Side-chain replacements in a minibinder directed at HypA

The target is the hydrogenase maturation factor HypA from Halodesulfovibrio, a member of a family that helps deliver nickel to hydrogenases.

Target sequence: MHELAITQSMITIVNETVKGKDVIVREIRIEIGQHTCIEKHTLEGCFEICTENTPLKGVQLTFIDVPASWKCSECHYTFEKRIGDTCPRCSNINLTMVTGRELQVKSLEVEPVNKDDSYGN

The site comprises the target's N-terminal helix and a neighbouring strand near its C-terminus. The binder is a 71-residue miniprotein that meets this surface with strands and loops.

Starting binder sequence: GILRFRDLKGNLHAVDPSQLEYKPIKNGRTYVESIRFRFWYDEEKDQFFMSYTDKNGETIEAIADEDNLSQ

Predicted structure:
């Protein structure tokens, strides 16, 4: 399953981002475009499998939806509300999606590890 | 840590994602800003890809395979 491989890559990125910083990851915020071919619940399931035996077990996933936007190849006008197949400014049909296919770790929310000697970084 | 991956031309890269800015939150939580990796699926090749964008805005593309992204 390709979603499992992408999930593992995201987890590797998260782990290396916080490695050596004495923090606990509480939330991973994932930016996902309106027109990706990936289901959120599938990613959630993959994430649960991949984190089961790691310090990330039980971490919260939050999805940030990115709306689709389009650009006219002729007049370069960019718009988000696509009512039809033509540019609302010049009526040309050559439209390219500019946003809406994102898939990335947007941000993490972390807490310091609470211990008696809490200084370090 | 350091992330290592091979790009589409076979060149090896090593990047440090830990240089992201921490922004403290009043309740003791800290916000870590975006990591510069993006992923997408190519239906014709039946393959996930990823890209890394460095601080200069230059993008390196690679296959998003669990064997290709390592510590």
């Amino acid at each position: 399953m390709h979603e499992l491989a992408i999930t593992q890559s995201m987890i590797t990125i998260v782990n290396e981002t916080v490695k050596g910083k004495d923090v606990i990851v509480r939330e991973i915020r994932i930016e996902i475009g309106q027109h990706t071919c990936i289901e959120k619940h599938t990613l959630e399931g993959c994430f649960e499998i991949c984190t089961e035996n790691t310090p990330l077990k039980g971490v919260q996933l939050t999805f940030i939806d990115v709306p689709a936007s389009w650009k006219c190849s002729e007049c370069h006008y960019t718009f988000e509300k696509r009512i039809g197949d033509t540019c609302p400014r010049c009526s040309n049909i050559n439209l390219t999606m500019v946003t809406g296919r994102e898939l990335q770790v947007k941000s993490l929310e972390v807490e310091p590890v609470n211990k008696d000697d809490s200084y370090g970084n | 840590g350091i992330l290592r991956f091979r790009d589409l031309k076979g060149n090896l890269h090593a990047v440090d994602p830990s240089q992201l800015e921490y922004k403290p939150i009043k309740n003791g939580r800290t916000y870590v800003e975006s990591i510069r990796f993006r992923f997408w699926y190519d239906e014709e090749k039946d393959q996930f890809f990823m890209s890394y964008t460095d601080k200069n805005g230059e993008t390196i593309e690679a296959i998003a395979d669990e064997d290709n992204l390592s510590q």

All structures and binding outcomes here are predictions drawn from modelled interfaces, not measurements. Each variant is built on and compared with the incumbent, the best design so far. Residues belong to the binder unless assigned to the target.

1. Against the starting design, p.Ile25His/p.Gln47Asn is predicted to be equivalent. Strand residue Ile25 rests against target Glu109, which histidine only grazes, although Tyr31 picks up that contact. Position 47 stays at the fringe of target His2 with either amide. Neither replacement is kept.

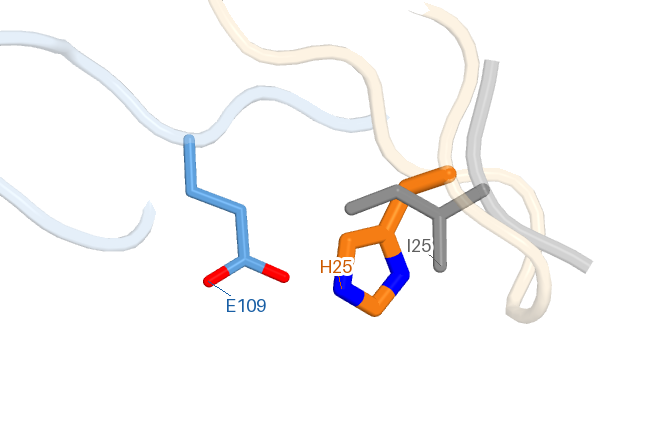
The p.Ile25His replacement beside target Glu109, with the old side chain gray, the new one orange and the target residue blue. Each close-up shows one of several predicted models, with close polar atoms joined by dashes; only those that persist from model to model count as bonds in the text.

2. The p.Phe37His variant's predicted engagement with the target fades. Phe37 extends from a strand onto Ile13 of the target helix, and with histidine no reliable complex emerges. The smaller, more polar ring is presumably a poor partner for an aliphatic side chain.

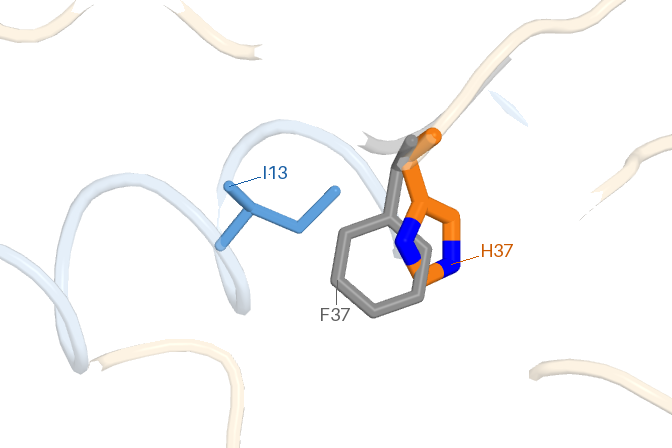
The p.Phe37His replacement beside target Ile13.

3. Per the model, p.Arg38Val/p.Phe39Met probably impairs recognition. In the incumbent, Arg38 lies against target Gln104, while Phe39 nestles among target Ile6, Ser9, Met10, Ile13 and Leu103, sharing a backbone hydrogen bond with the last. The variant cannot be placed with confidence, and this comparison does not separate the two replacements.

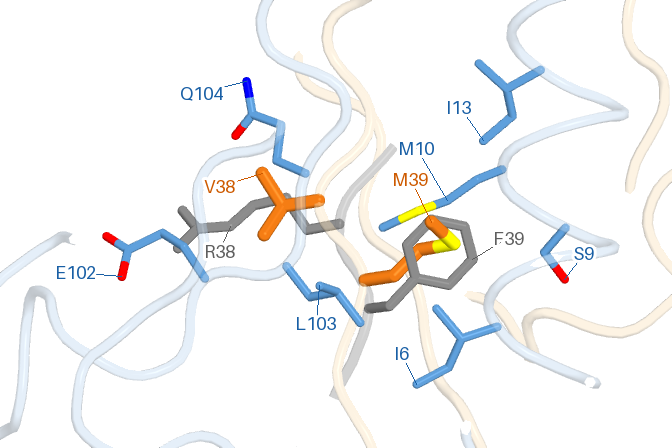
The p.Arg38Val/p.Phe39Met pair with target Ile6, Met10, Ile13, Leu103 and Gln104.

4. Relative to the incumbent, p.Tyr31Arg is predicted to be far better. Both side chains touch target Ser107 from the adjoining strand, but arginine adds a salt bridge to target Glu109, which apparently outweighs the like charge of nearby target Arg29. Ile35 also settles against target Ser107 and Leu108, while the binder's own Arg29 loses its packing against target Glu109. This variant becomes the incumbent.

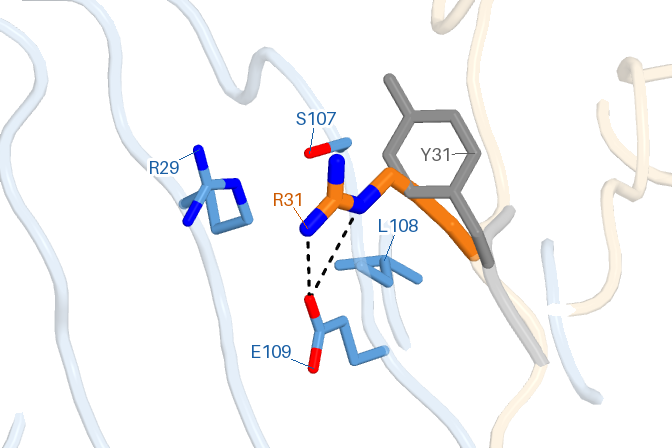
The p.Tyr31Arg replacement with target Arg29, Ser107, Leu108 and Glu109.

5. The p.Phe39Ile variant's engagement is expected to fade sharply. Phenylalanine spans the gap between the target helix and target Leu103, whereas isoleucine yields no dependable binding mode. Hydrophobicity alone seems insufficient, perhaps because a short, branched side chain cannot fill the ring's space.

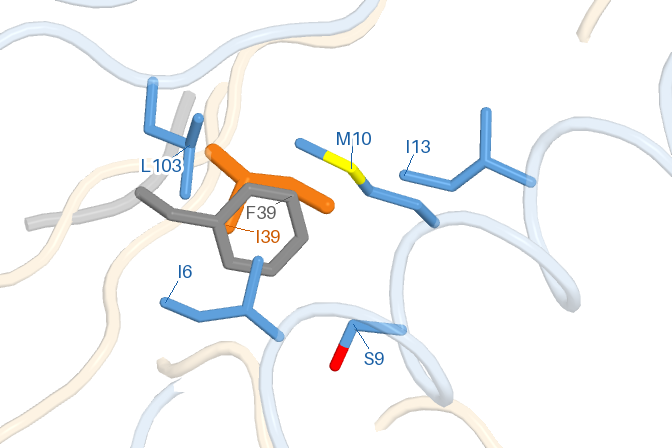
The p.Phe39Ile replacement among target Ile6, Ser9, Met10, Ile13 and Leu103.

6. In the model, p.Arg38Phe probably weakens recognition. The ring keeps this strand position's contact with target Gln104 and adds one with target Glu102, so lost packing is not the explanation. A positive, hydrogen-bonding side chain may simply suit these polar neighbours better.

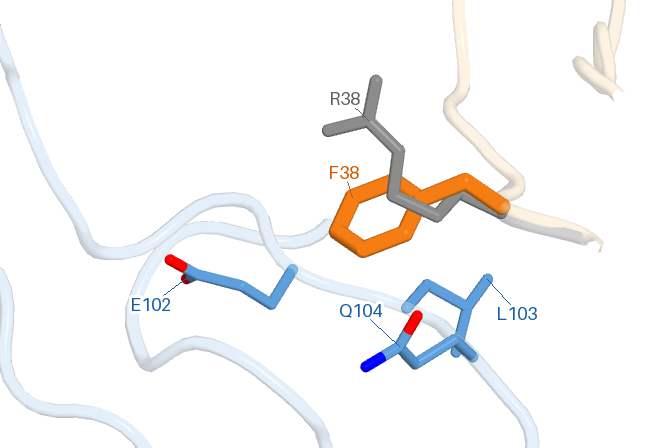
The p.Arg38Phe replacement with target Glu102, Leu103 and Gln104.

7. Compared with the incumbent, p.Phe37Leu/p.Glu66Leu is computed to be far worse. It removes the ring that meets target Ile13 and a loop carboxylate that skims target Ala5 and Gln8, leaving the binder's placement uncertain. A need for phenylalanine at position 37 would agree with the histidine result, but Leu66 may contribute.

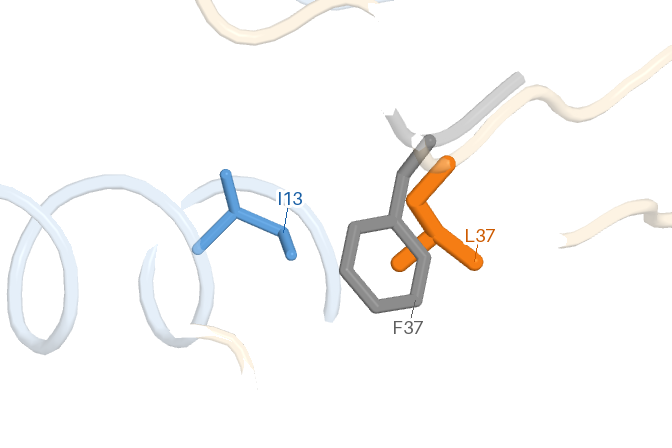
The p.Phe37Leu replacement beside target Ile13.

8. The p.Thr30Met/p.Phe39Ile variant's modelled engagement likely diminishes. Ile39 retains the backbone bond to target Leu103 but packs against only target Ile6 and Met10. Met30 preserves its strand's pairing with target Val110 and adds packing there and on target Pro112. The loss is milder than with p.Phe39Ile alone, suggesting that methionine partly compensates.

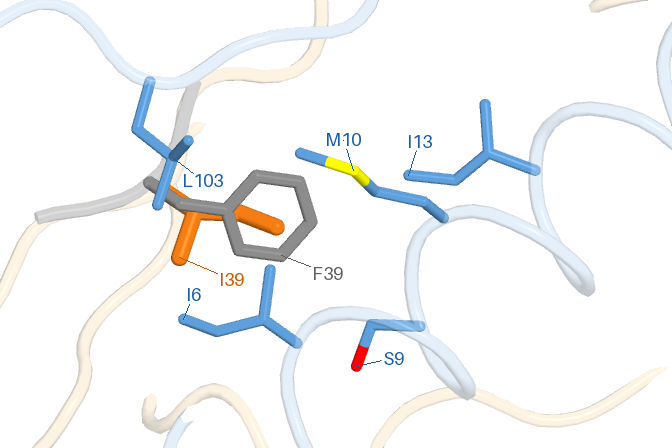
The p.Phe39Ile replacement with target Ile6, Ser9, Met10, Ile13 and Leu103.

9. According to the model, p.Ile2Tyr/p.Gln71Trp probably impairs recognition severely. Both original residues lie in terminal loops and meet target Glu16, Ile2 through a backbone hydrogen bond and Gln71 through packing. Bulky aromatics might crowd this end of the helix, though there is no trustworthy structure to show it.

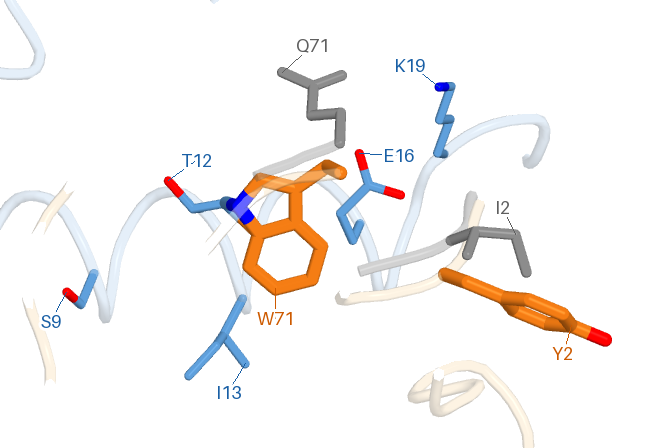
The p.Ile2Tyr/p.Gln71Trp pair near target Thr12, Ile13, Glu16 and Lys19.

10. Against the incumbent, p.Arg29Lys/p.Lys55Ser is predicted to be worse. Binder Arg29 forms salt bridges from its strand to target Glu109 and Glu111, whereas lysine merely leans on the latter. Loop position 55 has no persistent target contact in either form, so losing arginine's reach and forked charged group is the likelier cause.

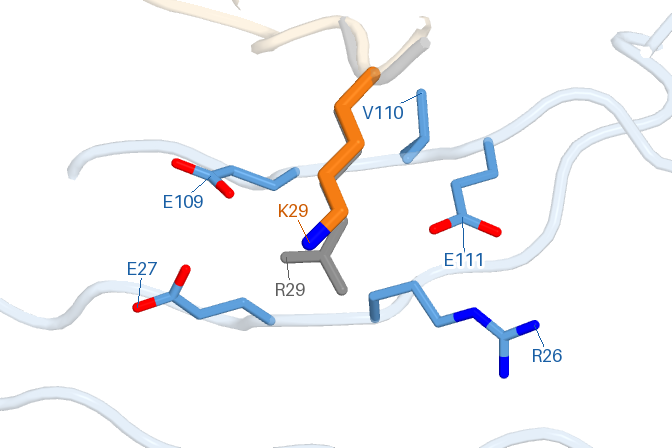
The p.Arg29Lys replacement with target Arg26, Glu27, Glu109 and Glu111.

11. The p.Phe39Met variant's predicted engagement falls steeply. The ring's contacts with the target helix and target Leu103 give way to an unresolved arrangement. Since flexible methionine, like branched isoleucine, is a poor substitute, the pocket appears to prefer a broad, flat side chain.

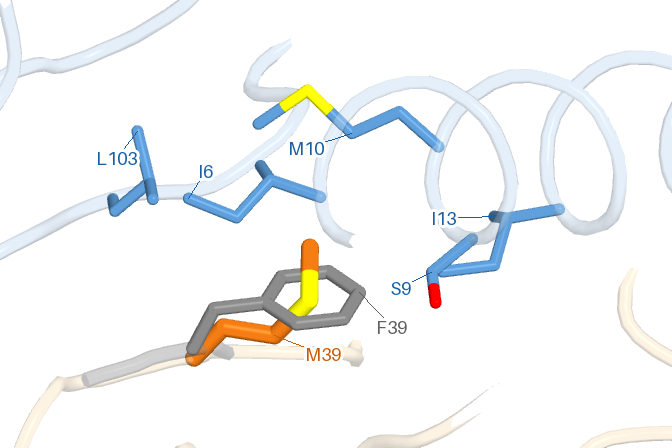
The p.Phe39Met replacement among target Ile6, Ser9, Met10, Ile13 and Leu103.

12. Per the model, p.Arg31Ser/p.Ile35Tyr probably damages recognition greatly. Serine loses the salt bridge to target Glu109. In the following loop, Ile35 fits against target Val105, Ser107 and Leu108, while tyrosine only brushes that strand. Either loss could matter, and a backbone bond gained between Ser34 and target Lys106 does not make up the difference.

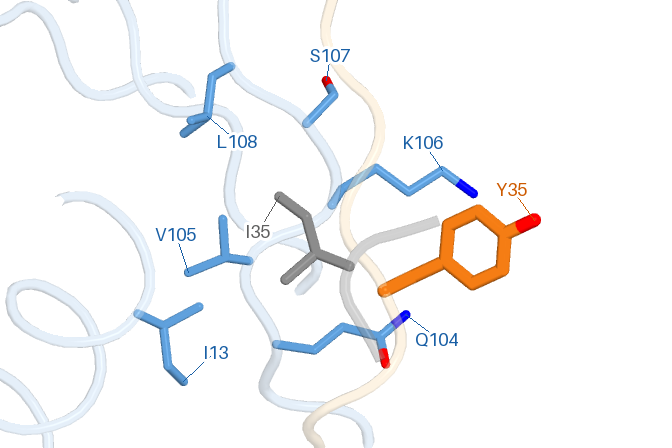
The p.Ile35Tyr replacement near target Ile13 and Gln104 through Leu108.

13. Relative to the incumbent, p.Glu66Pro/p.Gln71Ala is computed to be better. Pro66 sits against target Ala5 and Gln8, which glutamate scarcely reaches, and Ala71 maintains contact with target Glu16. Ile2 loses its hydrogen bond to that glutamate, and Leu3 its contact with target Thr12. Proline may steady the loop and offer the helix a nonpolar surface, but its effect is not isolated. Both replacements join Arg31 in the incumbent.

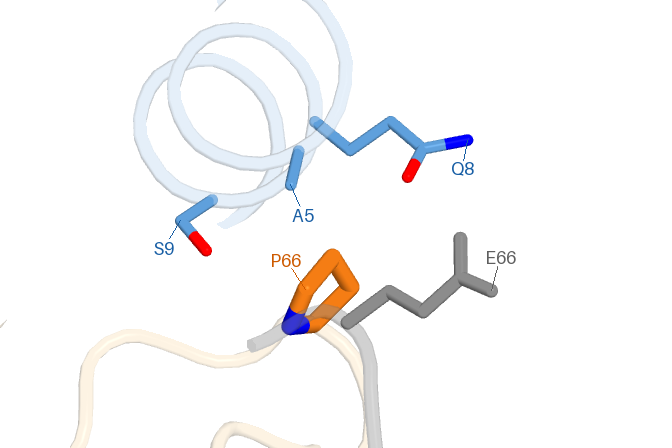
The p.Glu66Pro replacement with target Ala5, Gln8 and Ser9.

14. The p.Gly1Arg/p.Ser34Glu variant's engagement is expected to remain steady. Arg1 gives up glycine's backbone bond to target Glu16 and approaches the like-charged target Lys21, while loop position 34 remains marginal to target Lys106. The contacts do not explain the absence of a penalty. The incumbent stands.

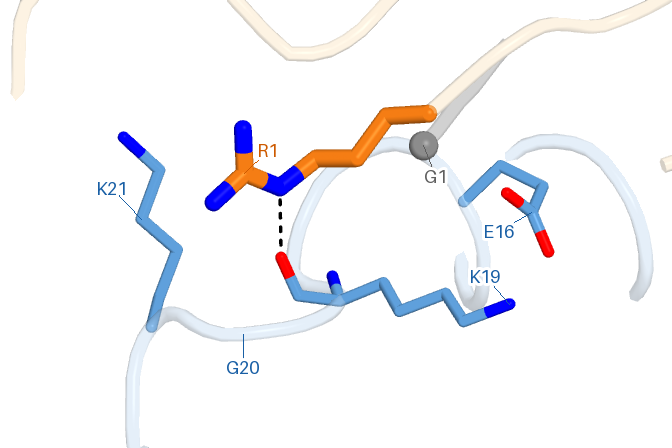
The p.Gly1Arg replacement near target Glu16, Lys19 and Lys21.

15. In the model, p.Arg29Asn/p.Leu69Arg probably causes a large loss of recognition. The incumbent's Arg29 forms salt bridges with target Glu27, Glu109 and Glu111, and its loop residue Leu69 covers target Ser9, Thr12 and Ile13. No convincing complex results. Removing charge from an acidic patch and adding it beside a hydrophobic one are both plausible causes.

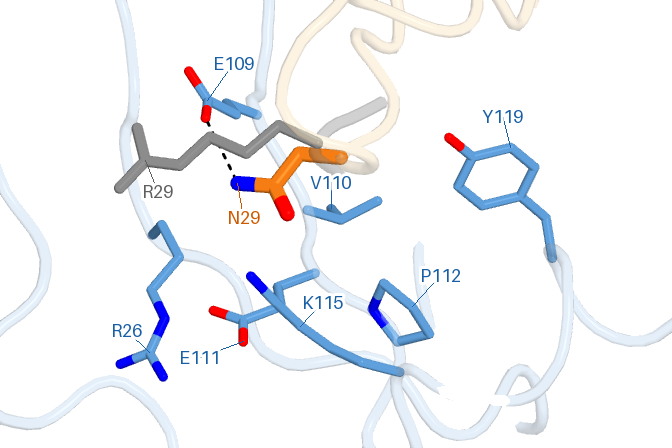
The p.Arg29Asn replacement with target Arg26, Glu109, Val110 and Glu111.

16. Compared with the incumbent, p.Glu33Lys is predicted to be worse. Either loop residue makes only glancing contact with target Lys106 and Ser107, so direct packing explains little. The charge reversal may be unwelcome near that lysine, and Arg31 also now presses against target Arg29.

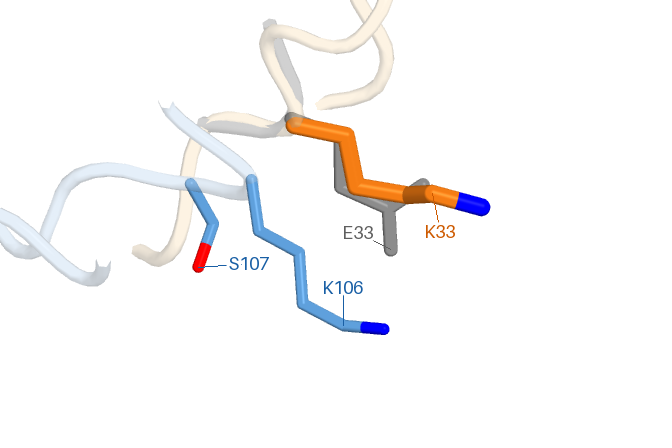
The p.Glu33Lys replacement beside target Lys106 and Ser107.

17. The p.Arg31Asp variant's modelled engagement likely fades a great deal. Aspartate forms a salt bridge with target Arg29 but forfeits the bridge to target Glu109 and the contact with target Ser107. Pairing with the glutamate thus seems the more valuable option, and a carboxylate may also repel it.

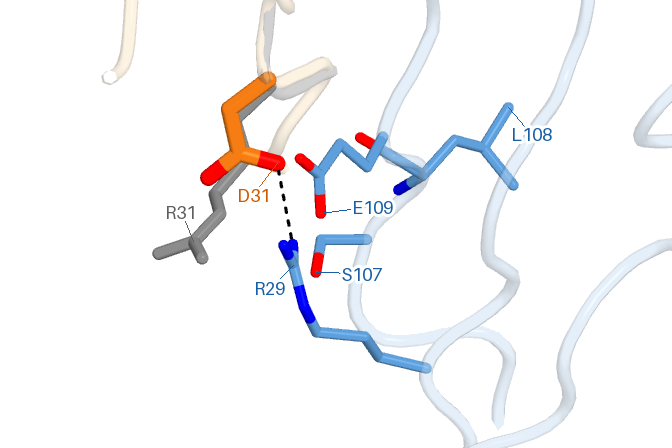
The p.Arg31Asp replacement with target Arg29, Ser107, Leu108 and Glu109.

18. Per the model, p.Thr30Leu/p.Phe48Ala probably enhances recognition. Leu30 adds nonpolar packing to the backbone bond with target Val110, a residue that Tyr22 now contacts in place of Val32. Strand residue Phe48 touches target His2, Ile6 and Ile38, of which alanine retains only Ile6. Ser18 gains a backbone hydrogen bond to target Lys21. A benefit from leucine would echo Met30, but neither replacement is tested alone. Both are kept.

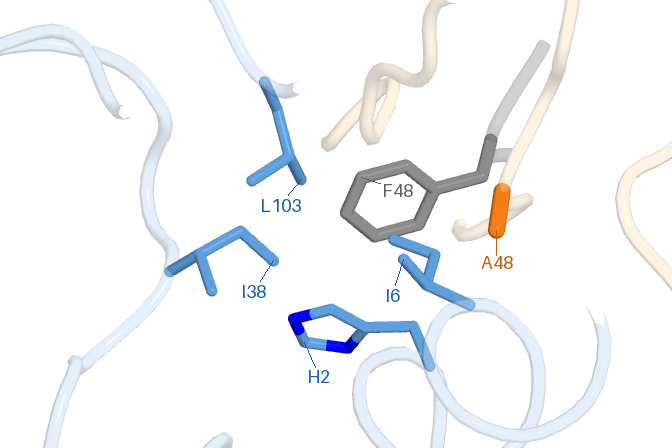
The p.Phe48Ala replacement with target His2, Ile6, Ile38 and Leu103.

The best design overall is p.Thr30Leu/p.Tyr31Arg/p.Phe48Ala/p.Glu66Pro/p.Gln71Ala. Its interface is modelled with confidence, and it is predicted to bind far better than the starting design.

Final binder sequence: GILRFRDLKGNLHAVDPSQLEYKPIKNGRLRVESIRFRFWYDEEKDQAFMSYTDKNGETIEAIADPDNLSA

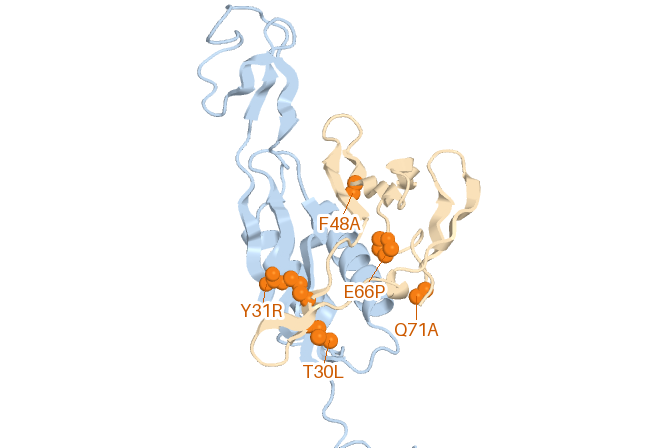
The final complex, with the target pale blue, the binder pale orange and side chains that differ from the start as orange spheres.

Along the target strand, the predictions favor backbone pairing from binder positions 30, 32 and 39 to target Val110, Leu108 and Leu103, respectively. They favor arginine at position 31 for target Glu109 and, on the evidence of paired replacements, arginine at 29 for target Glu109 and Glu111, with a larger aliphatic residue at 30.

Against the target helix, they favor phenylalanine at 39 in the hydrophobic pocket and at 37 over target Ile13. Support for Pro66 and Leu69 on the helix, and for Ile35 on the strand, comes only from combined changes, while positions 48 and 71 accommodate alanine. The predictions argue against smaller or more polar substitutes for Phe37 and Phe39, phenylalanine at 38, lysine at 33, and replacements that sacrifice the arginine salt bridges.